# Mutating a minibinder against a clostridial O-methyltransferase

The target is an O-methyltransferase from Clostridia, or possibly one domain of it.

Target sequence: MENNFTYAHNDTSSGERITPTAQFNIPRVNEKINSLRQSAFARGIPTADDETLSFLITVLSAVKPERILELGTAVGVSGAVMLDVCVGAQLTTVEREEAFYDEALKNFAAFGFTARVNAVLGDAGEVIGGLEGEFDFIFLDCAKVQYVKYLPRLKKLLKRGGVLFADDVLLYGWITGEVEIPKKRKMLAAHVKEYIDAVTSDGELFTTVVNCGDGVALSVKK

Starting binder sequence: SREIIRYLLRMIYRLLANKADKLSDEQLRELQQMRKALKSMLANGGNDEEVIRAVERFFENFEREQ

Here is the predicted structure of the unmutated complex.
């Protein structure tokens, strides 16, 4: 394997997997929320990268949702961004890990969002089974292996014209074939491929898979 | 500083491309967050020494476990 770090011999783009457009996709995030985001990066806590977050903000600004569902609260970064961008929106957000959930509640309170958030501690599959009504926007950022399992229920929760935004659907090049799928990750990749197949072939959805960040499947319900 | 960030980011991509099967779920998650942080630093001109050292320590520990 190449390990001499010389850029002259094999620097095609693999060592700089920053697209030429990365400088244009720097998200505009409220200063206090961005401070939380930078803390999450330093702590190794899951949060969206620059390109994905920039794209999310742009889509939200066009859709202007009133009711948002998020699967995967983590410590509340993306939830807070969505509430900040979508003035007046209500957020339902689901987190399985109690420590993240507790921290997210404190963060939402610190940003003044408590009255606009229904934060739920629980398994996403169980929680979505009990939700009522419809959502204008669904941000899917939980365990990727579960996306295809949740899809039938998420479609029912999605309002006509609503948007389903699924993050991390290209899995670091595994789904596109750019990188060989590791043996112990074949099941994960298979389920994510199944999700992509399901949303791109679904007669009730308009879907585009965008090579943004680690891949986004953007679906609009007809 | 940007040279070090680019070097570490390349190391991460090579690890993901060639040895991802040897990563635990926790290591993969940790590595992905460090990758996102390095990408952000490179795009925005930042330099977070704590992140850089965390990445270096990750590789030291990973190699020791091999």
């Amino acid at each position: 394997m190449e390990n001499n770090f010389t850029y002259a011999h094999n620097d095609t783009s693999s060592g700089e997997r920053i697209t030429p457009t990365a400088q244009f996709n720097i998200p505009r995030v409220n200063e206090k929320i961005n401070s939380l985001r930078q803390s999450a990066f330093a702590r190794g806590i899951p949060t969206a990268d620059d390109e994905t977050l920039s794209f999310l903000i742009t889509v939200l600004s066009a859709v202007k949702p009133e009711r948002i569902l998020e699967l995967g609260t983590a410590v509340g970064v993306s939830g807070a961004v969505m509430l900040d961008v979508c003035v007046g929106a209500q957020l339902t957000t689901v987190e399985r890990e109690e420590a993240f959930y507790d921290e997210a509640l404190k963060n939402f309170a610190a940003f003044g969002f408590t009255a606009r958030v229904n934060a739920v501690l629980g398994d996403a599959g169980e929680v979505i089974g009990g939700l009522e009504g419809e959502f204008d926007f669904i941000f899917l950022d939980c365990a990727k292996v579960q996306y295809v399992k949740y899809l039938p229920r998420l479609k029912k929760l999605l309002k006509r014209g609503g948007v389903l935004f699924a993050d991390d659907v290209l899995l670091y090049g595994w789904i596109t074939g750019e990188v060989e799928i590791p043996k112990k990750r074949k099941m994960l990749a298979a389920h994510v491929k199944e999700y992509i197949d399901a949303v791109t072939s679904d007669g009730e959805l308009f879907t585009t898979v965008v090579n943004c960040g680690d891949g986004v499947a953007l679906s609009v319900k007809k | 500083s940007r040279e070090i960030i680019r070097y570490l980011l390349r190391m991460i991509y090579r690890l993901l491309a060639n040895k991802a099967d040897k990563l635990s779920d926790e290591q993969l998650r940790e590595l992905q967050q460090m990758r996102k942080a390095l990408k952000s630093m490179l795009a925005n001109g930042g330099n977070d020494e704590e992140v850089i050292r965390a990445v270096e320590r990750f590789f030291e520990n990973f190699e020791r476990e091999q």

The structures and binding effects described here, however plausible, are computed rather than measured.

## 1. Arg35Trp

Is predicted binding up, down or flat after the binder mutation Arg35Trp? Down. Arg35, in the binder's second helix, forms a salt bridge with target Asp214. Tryptophan is bulky and uncharged, so losing that pairing may be the cause, though the variant has no reliable pose to inspect. The starting design remains the incumbent, the best so far.

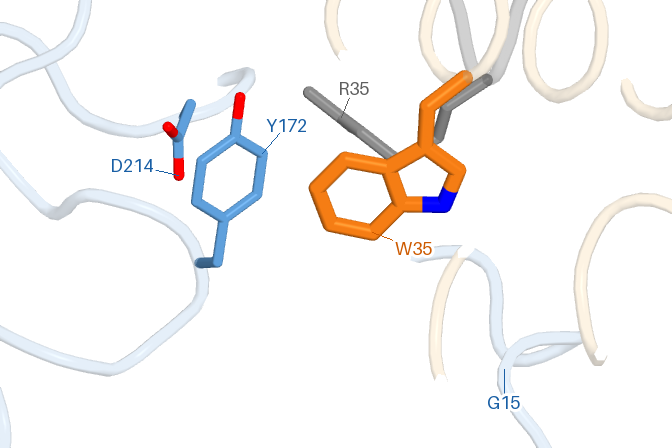
Arg35Trp near target Gly15, Tyr172 and Asp214, with the old side chain gray, the new one orange and target residues blue. In every panel, a dashed line is a polar contact in that particular model; a bond that most other predictions lack is treated as absent in the text.

## 2. Arg10Asn, Asp21Met and Arg29Tyr

Does predicted binding drop with Arg10Asn, Asp21Met and Arg29Tyr? Yes, steeply, and the binder's placement becomes uncertain. In the incumbent, Arg10 grazes target Glu16, Arg29 rests on target Pro46, and Asp21 hydrogen-bonds to the backbone of target Lys183 and Lys184. Methionine cannot reproduce those bonds, making it a suspect, although any of the three mutations could contribute.

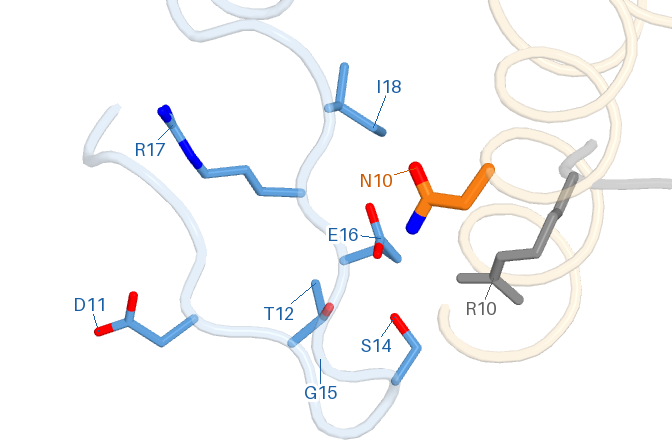
Arg10Asn near target Ser14, Glu16 and Arg17.

## 3. Gln32Leu and Gln33Thr

Do Gln32Leu and Gln33Thr raise predicted binding? They do, greatly, and this variant becomes the incumbent. In helix 2, Leu32 keeps glutamine's contact with target Tyr172. Thr33 stays against target Gly44 and Ile45 and gains Phe41, giving up the target's Pro46 and a hydrogen bond to its Thr47 backbone. Binder Ala43 also meets target Ala22. Shorter, less polar side chains may fit this surface better, but neither mutation can be credited alone.

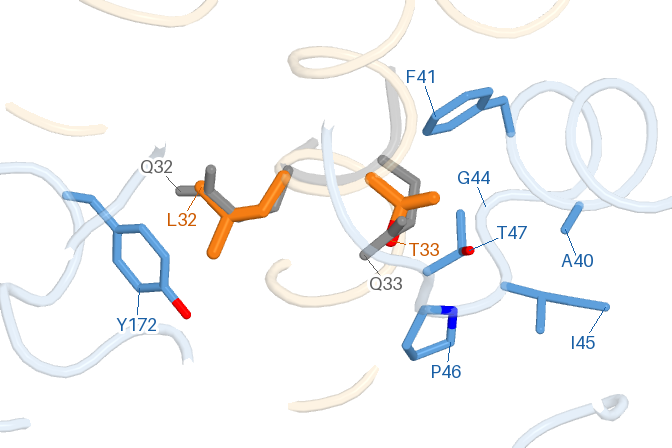
Gln32Leu and Gln33Thr with target Phe41, Gly44, Ile45 and Tyr172.

## 4. Arg35Gln and Ser40Tyr

How would Arg35Gln and Ser40Tyr change the modelled interaction? They would weaken it severely, leaving no dependable pose. The incumbent's Arg35 forms salt bridges with target Glu16 and Asp214, while Ser40 hydrogen-bonds to target Asp50. Glutamine lacks the charge, and tyrosine may be too long to stand in for serine, so either could spoil the match with these acidic residues.

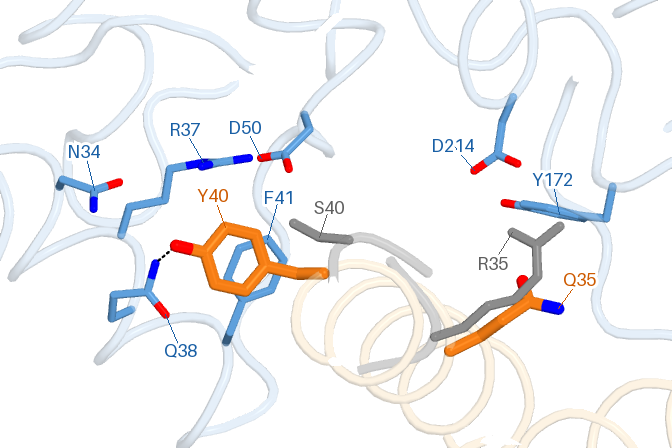
Arg35Gln and Ser40Tyr with target Phe41, Asp50, Tyr172 and Asp214.

## 5. Ala17Gly and Asp21Glu

Do Ala17Gly and Asp21Glu make the binder stick better? No, predicted binding stays roughly where it was, and the incumbent stands. In helix 1, Gly17 loses alanine's faint contact with target Val179. Glu21 still lies against target Pro182 and Lys183 and bonds to the backbone of target Lys183 and Lys184, suggesting that a longer acidic side chain can do the same job.

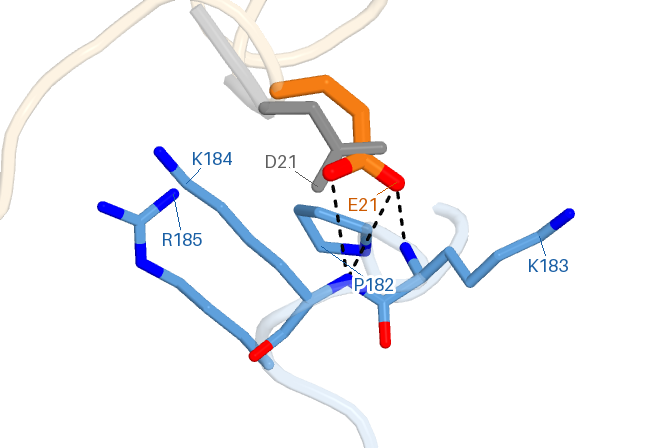
Asp21Glu beside target Pro182, Lys183, Lys184 and Arg185.

## 6. Glu30Gln and Leu32Phe

Would you keep the variant with Glu30Gln and Leu32Phe, or drop it? Drop it; predicted binding suffers badly. Phe32 reaches target Trp174 as well as Tyr172, but position 30 loosens its contact with target Gly44, and binder Ala20 loses its backbone hydrogen bond to target Arg185. The larger ring may nudge the binder out of place, though its effect cannot be separated from that of Gln30.

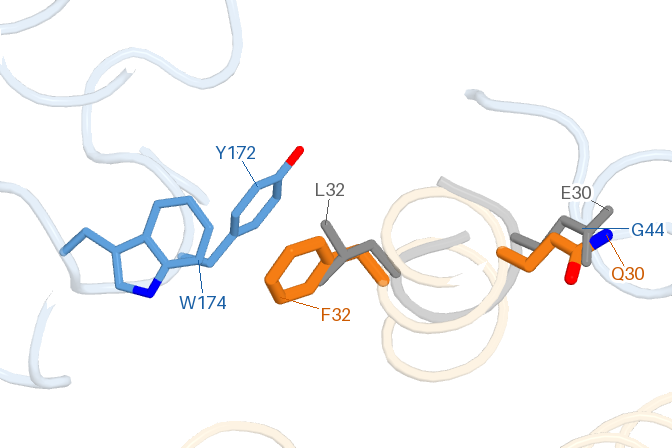
Glu30Gln and Leu32Phe with target Gly44, Tyr172 and Trp174.

## 7. Met34Tyr

Up, down or flat: where does predicted binding go after Met34Tyr? Up, giving a new incumbent. Methionine in helix 2 only brushes target Phe41 and Gly44, whereas tyrosine settles against Gly44. Glycine leaves the backbone accessible, and a broad ring plausibly covers it well. The gain comes despite binder Glu50 losing contact with target Ala42.

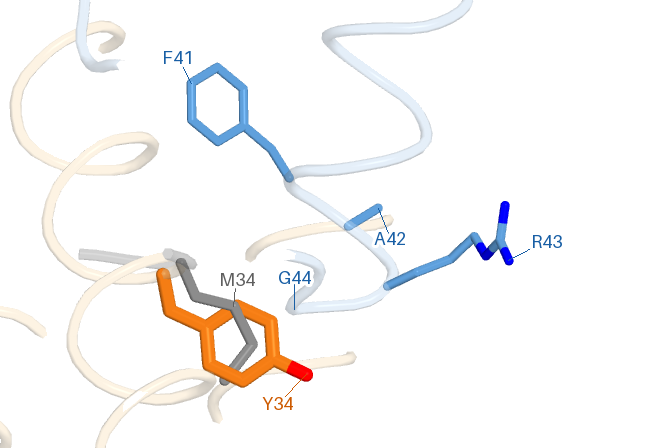
Met34Tyr beside target Phe41, Ala42, Arg43 and Gly44.

## 8. Asp25Tyr, Glu30His and Lys36Trp

Does modelled binding fall with Asp25Tyr, Glu30His and Lys36Trp? Yes, sharply, and no trustworthy pose emerges. Asp25 had a salt bridge with target Arg185, and Glu30 touched target Gly44. Lys36 lay against target Phe41 and Asp49 and bonded to the target's Thr47 backbone. Replacing charge-matched side chains with rings probably hurts, but the blame cannot be apportioned.

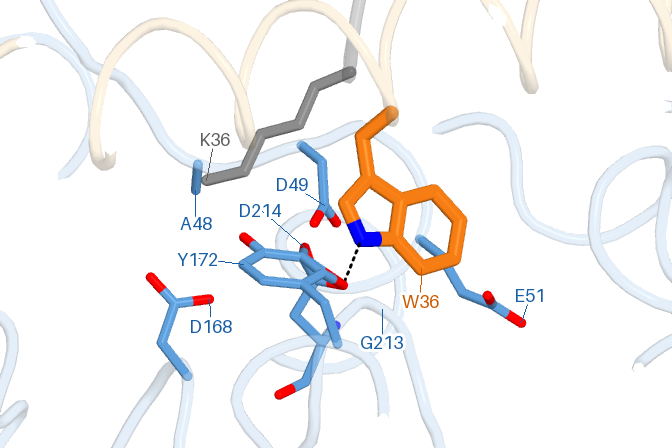
Lys36Trp near target Asp49, Glu51, Asp168 and Asp214.

## 9. Asn44His and Val51Tyr

Would you say Asn44His and Val51Tyr raise predicted binding? They don't; they lower it. His44 keeps the contact with target Ile26 and adds a hydrogen bond to target Asp50. In helix 3, Tyr51 retains valine's contacts with target Phe41 and Ala42 and adds hydrogen bonding to target Gln38. These richer contacts do not explain the decline.

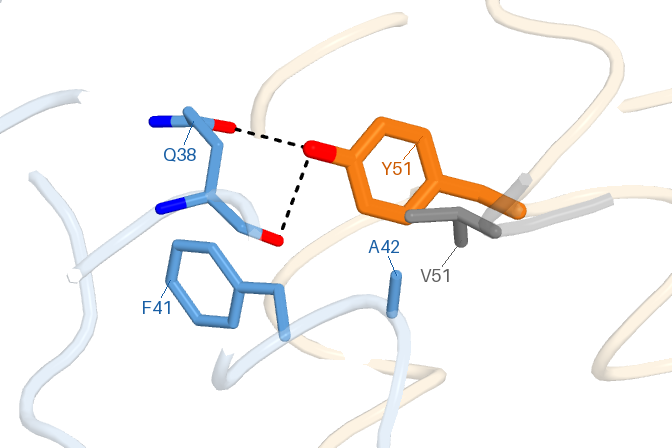
Val51Tyr with target Gln38, Phe41 and Ala42.

## 10. Arg10Lys

What would Arg10Lys do to the computed interaction? It likely wouldn't change it, so Arg10 stays. This helix 1 position trades a glancing contact with target Glu16 for one with target Ser14. Keeping the positive charge at the rim of the interface presumably disturbs little.

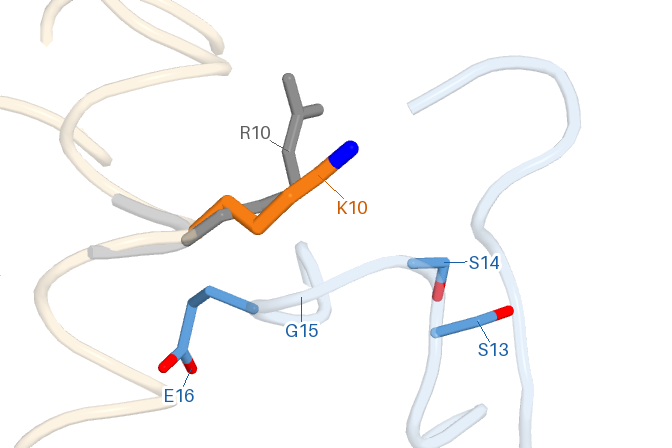
Arg10Lys near target Ser13, Ser14, Gly15 and Glu16.

## 11. Ala20Glu, Lys36Asn and Lys39His

In your view, do Ala20Glu, Lys36Asn and Lys39His help the binder stick? No, they make predicted binding much worse, and the pose is unresolved. The incumbent's Ala20 sits against target Pro182, Lys36 against target Phe41 and Asp49, and Lys39 against target Ile18. Losing lysine's reach and charge near Asp49 would fit both this result and variant 8, though neither changes Lys36 alone.

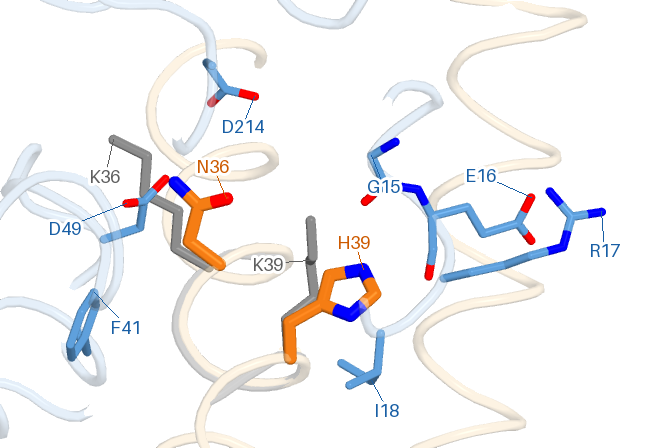
Lys36Asn and Lys39His laid onto the earlier design's pose, with target Ile18, Phe41, Asp49 and Asp214.

## 12. Leu28Phe

Should the Leu28Phe variant be kept or dropped? Either way; predicted binding hardly shifts, and the incumbent retains leucine. The ring in helix 2 keeps the contact with target Arg185 and extends to target Tyr172 and Trp174. However, the backbones of binder Asp21 and Ser24 lose hydrogen bonds to target Lys184 and Arg185, respectively. Gains and losses may cancel.

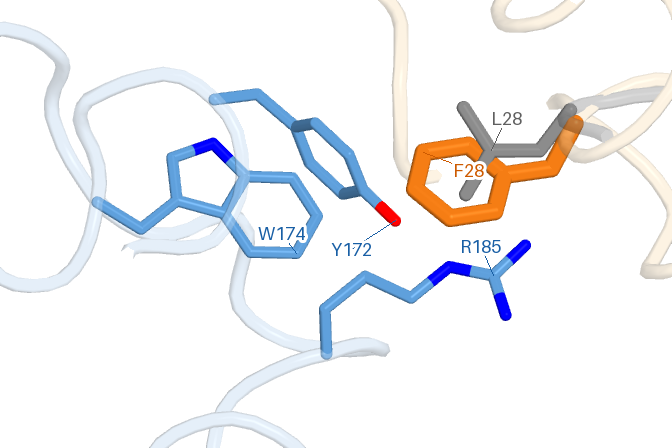
Leu28Phe with target Tyr172, Trp174 and Arg185.

## 13. Ala54Ser

Is computed binding up, down or flat after Ala54Ser? Flat, so Ala54 stays. Alanine in helix 3 skims target Ala42, and serine hydrogen-bonds to that residue's backbone. Such a bond may merely replace one made with water, bringing little net benefit.

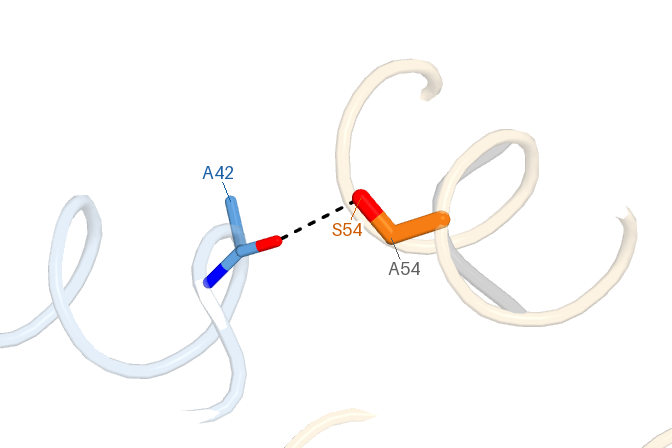
Ala54Ser beside target Ala42.

## 14. Glu30Arg, Ala37Gly and Asn44Lys

Does predicted binding drop with Glu30Arg, Ala37Gly and Asn44Lys? No, it climbs, and all three helix 2 mutations enter the incumbent. Arg30 and Lys44 preserve contacts with target Gly44 and Ile26, respectively. Gly37 has less contact with target Phe41, and binder Arg29 leaves target Pro46. The contacts do not account for the gain; added positive charge might suit the site's acidic residues.

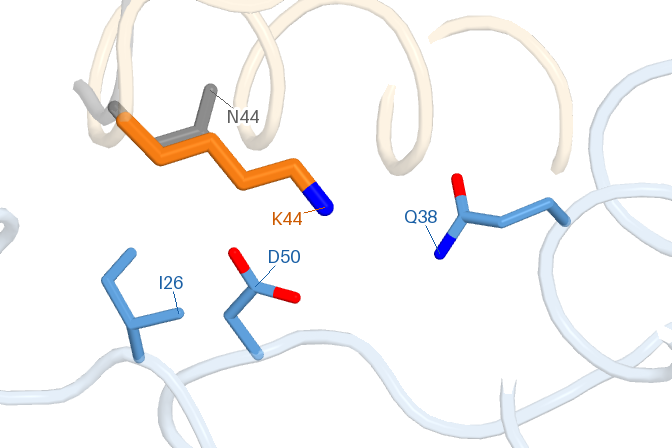
Asn44Lys with target Ile26, Gln38 and Asp50.

## 15. Ala20Ser and Asp48Trp

Do Ala20Ser and Asp48Trp increase expected binding? They don't; they reduce it. Ser20 still meets target Pro182 but loses the backbone hydrogen bond to target Arg185, and binder Asp21 loses its own to target Lys184. In a binder loop, Asp48 grazed target Gln38, while Trp48 finds no lasting partner. Disturbed backbone bonding may outweigh binder Tyr13's new contact with target Ser14, though either mutation could be responsible.

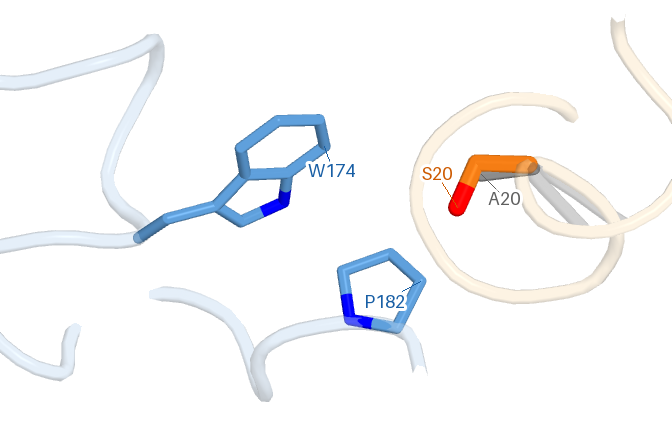
Ala20Ser with target Trp174 and Pro182.

## 16. Asn18Lys

How would Asn18Lys alter the predicted interaction? Probably very little, and the incumbent is unchanged. Neither side chain at this helix 1 position engages the target consistently, which may be why the extra charge goes unrewarded.

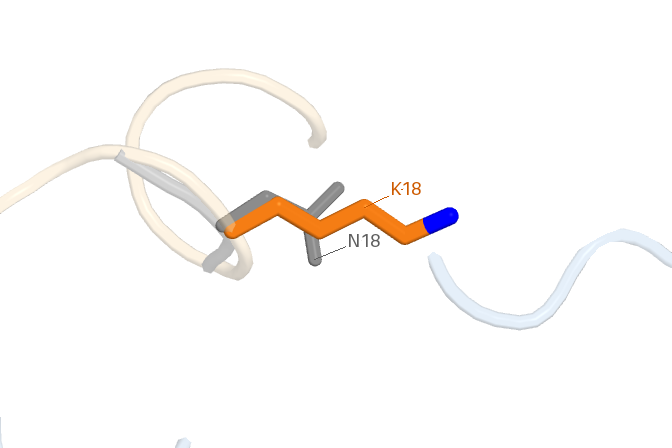
Asn18Lys, with no target residue close enough to be drawn.

## 17. Asn18Lys, Leu28Phe and Leu32Lys

Do Asn18Lys, Leu28Phe and Leu32Lys give the binder a better grip? No, predicted binding stays about level, and none is carried forward. Lys18 brushes target Val179, and Phe28 adds target Trp174 to its Arg185 contact. Lys32 only skims target Asp168 and Tyr172, and backbone bonds from binder Asp21 and Ser24 disappear. Binder Tyr13 now engages target Tyr172, perhaps compensating for the missing Leu32.

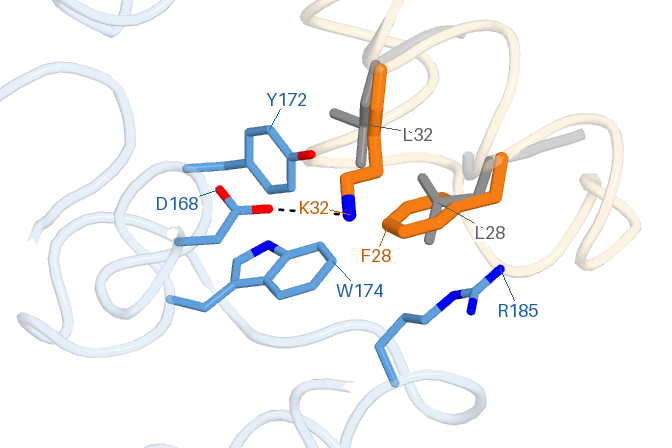
Leu28Phe and Leu32Lys with target Asp168, Tyr172, Trp174 and Arg185.

## What the predictions favor

The best design overall is variant 14, which has a confidently modelled interface and is predicted to bind far better than the start. It carries Glu30Arg, Gln32Leu, Gln33Thr, Met34Tyr, Ala37Gly and Asn44Lys.

Final binder sequence: SREIIRYLLRMIYRLLANKADKLSDEQLRRLLTYRKGLKSMLAKGGNDEEVIRAVERFFENFEREQ

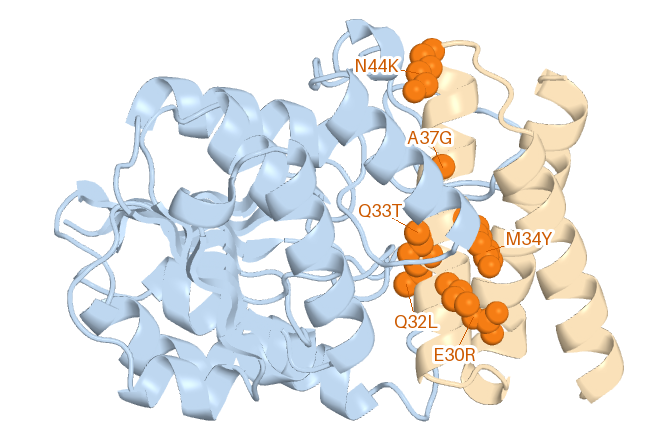
The final complex, with the target pale blue, the binder pale orange and side chains that differ from the start as orange spheres.

Binder helix 2 carries most of the interface. The predictions favor the compact pair Leu32 and Thr33 against target Tyr172 and the target's Phe41, Gly44 and Ile45 patch. They also favor Tyr34 on target Gly44, the only gain traced to a single mutation. Arg30, Gly37 and Lys44 help as a group.

Polar contacts appear worth preserving: positive Arg35 and Lys36 by target Asp214 and Asp49, negative Asp25 by target Arg185, and the small hydroxyl side chain of Ser40 by target Asp50. At the end of helix 1, small Ala20 and an acidic residue at 21 suit the target loop from Pro182 to Arg185.

The predictions discourage tryptophan at binder position 35. Variants with aromatic rings at 25, 32, 36, 40 or 51 also fare worse, although each carries other mutations. Extra contacts alone are a poor guide, especially when they come at the expense of backbone hydrogen bonds to that target loop.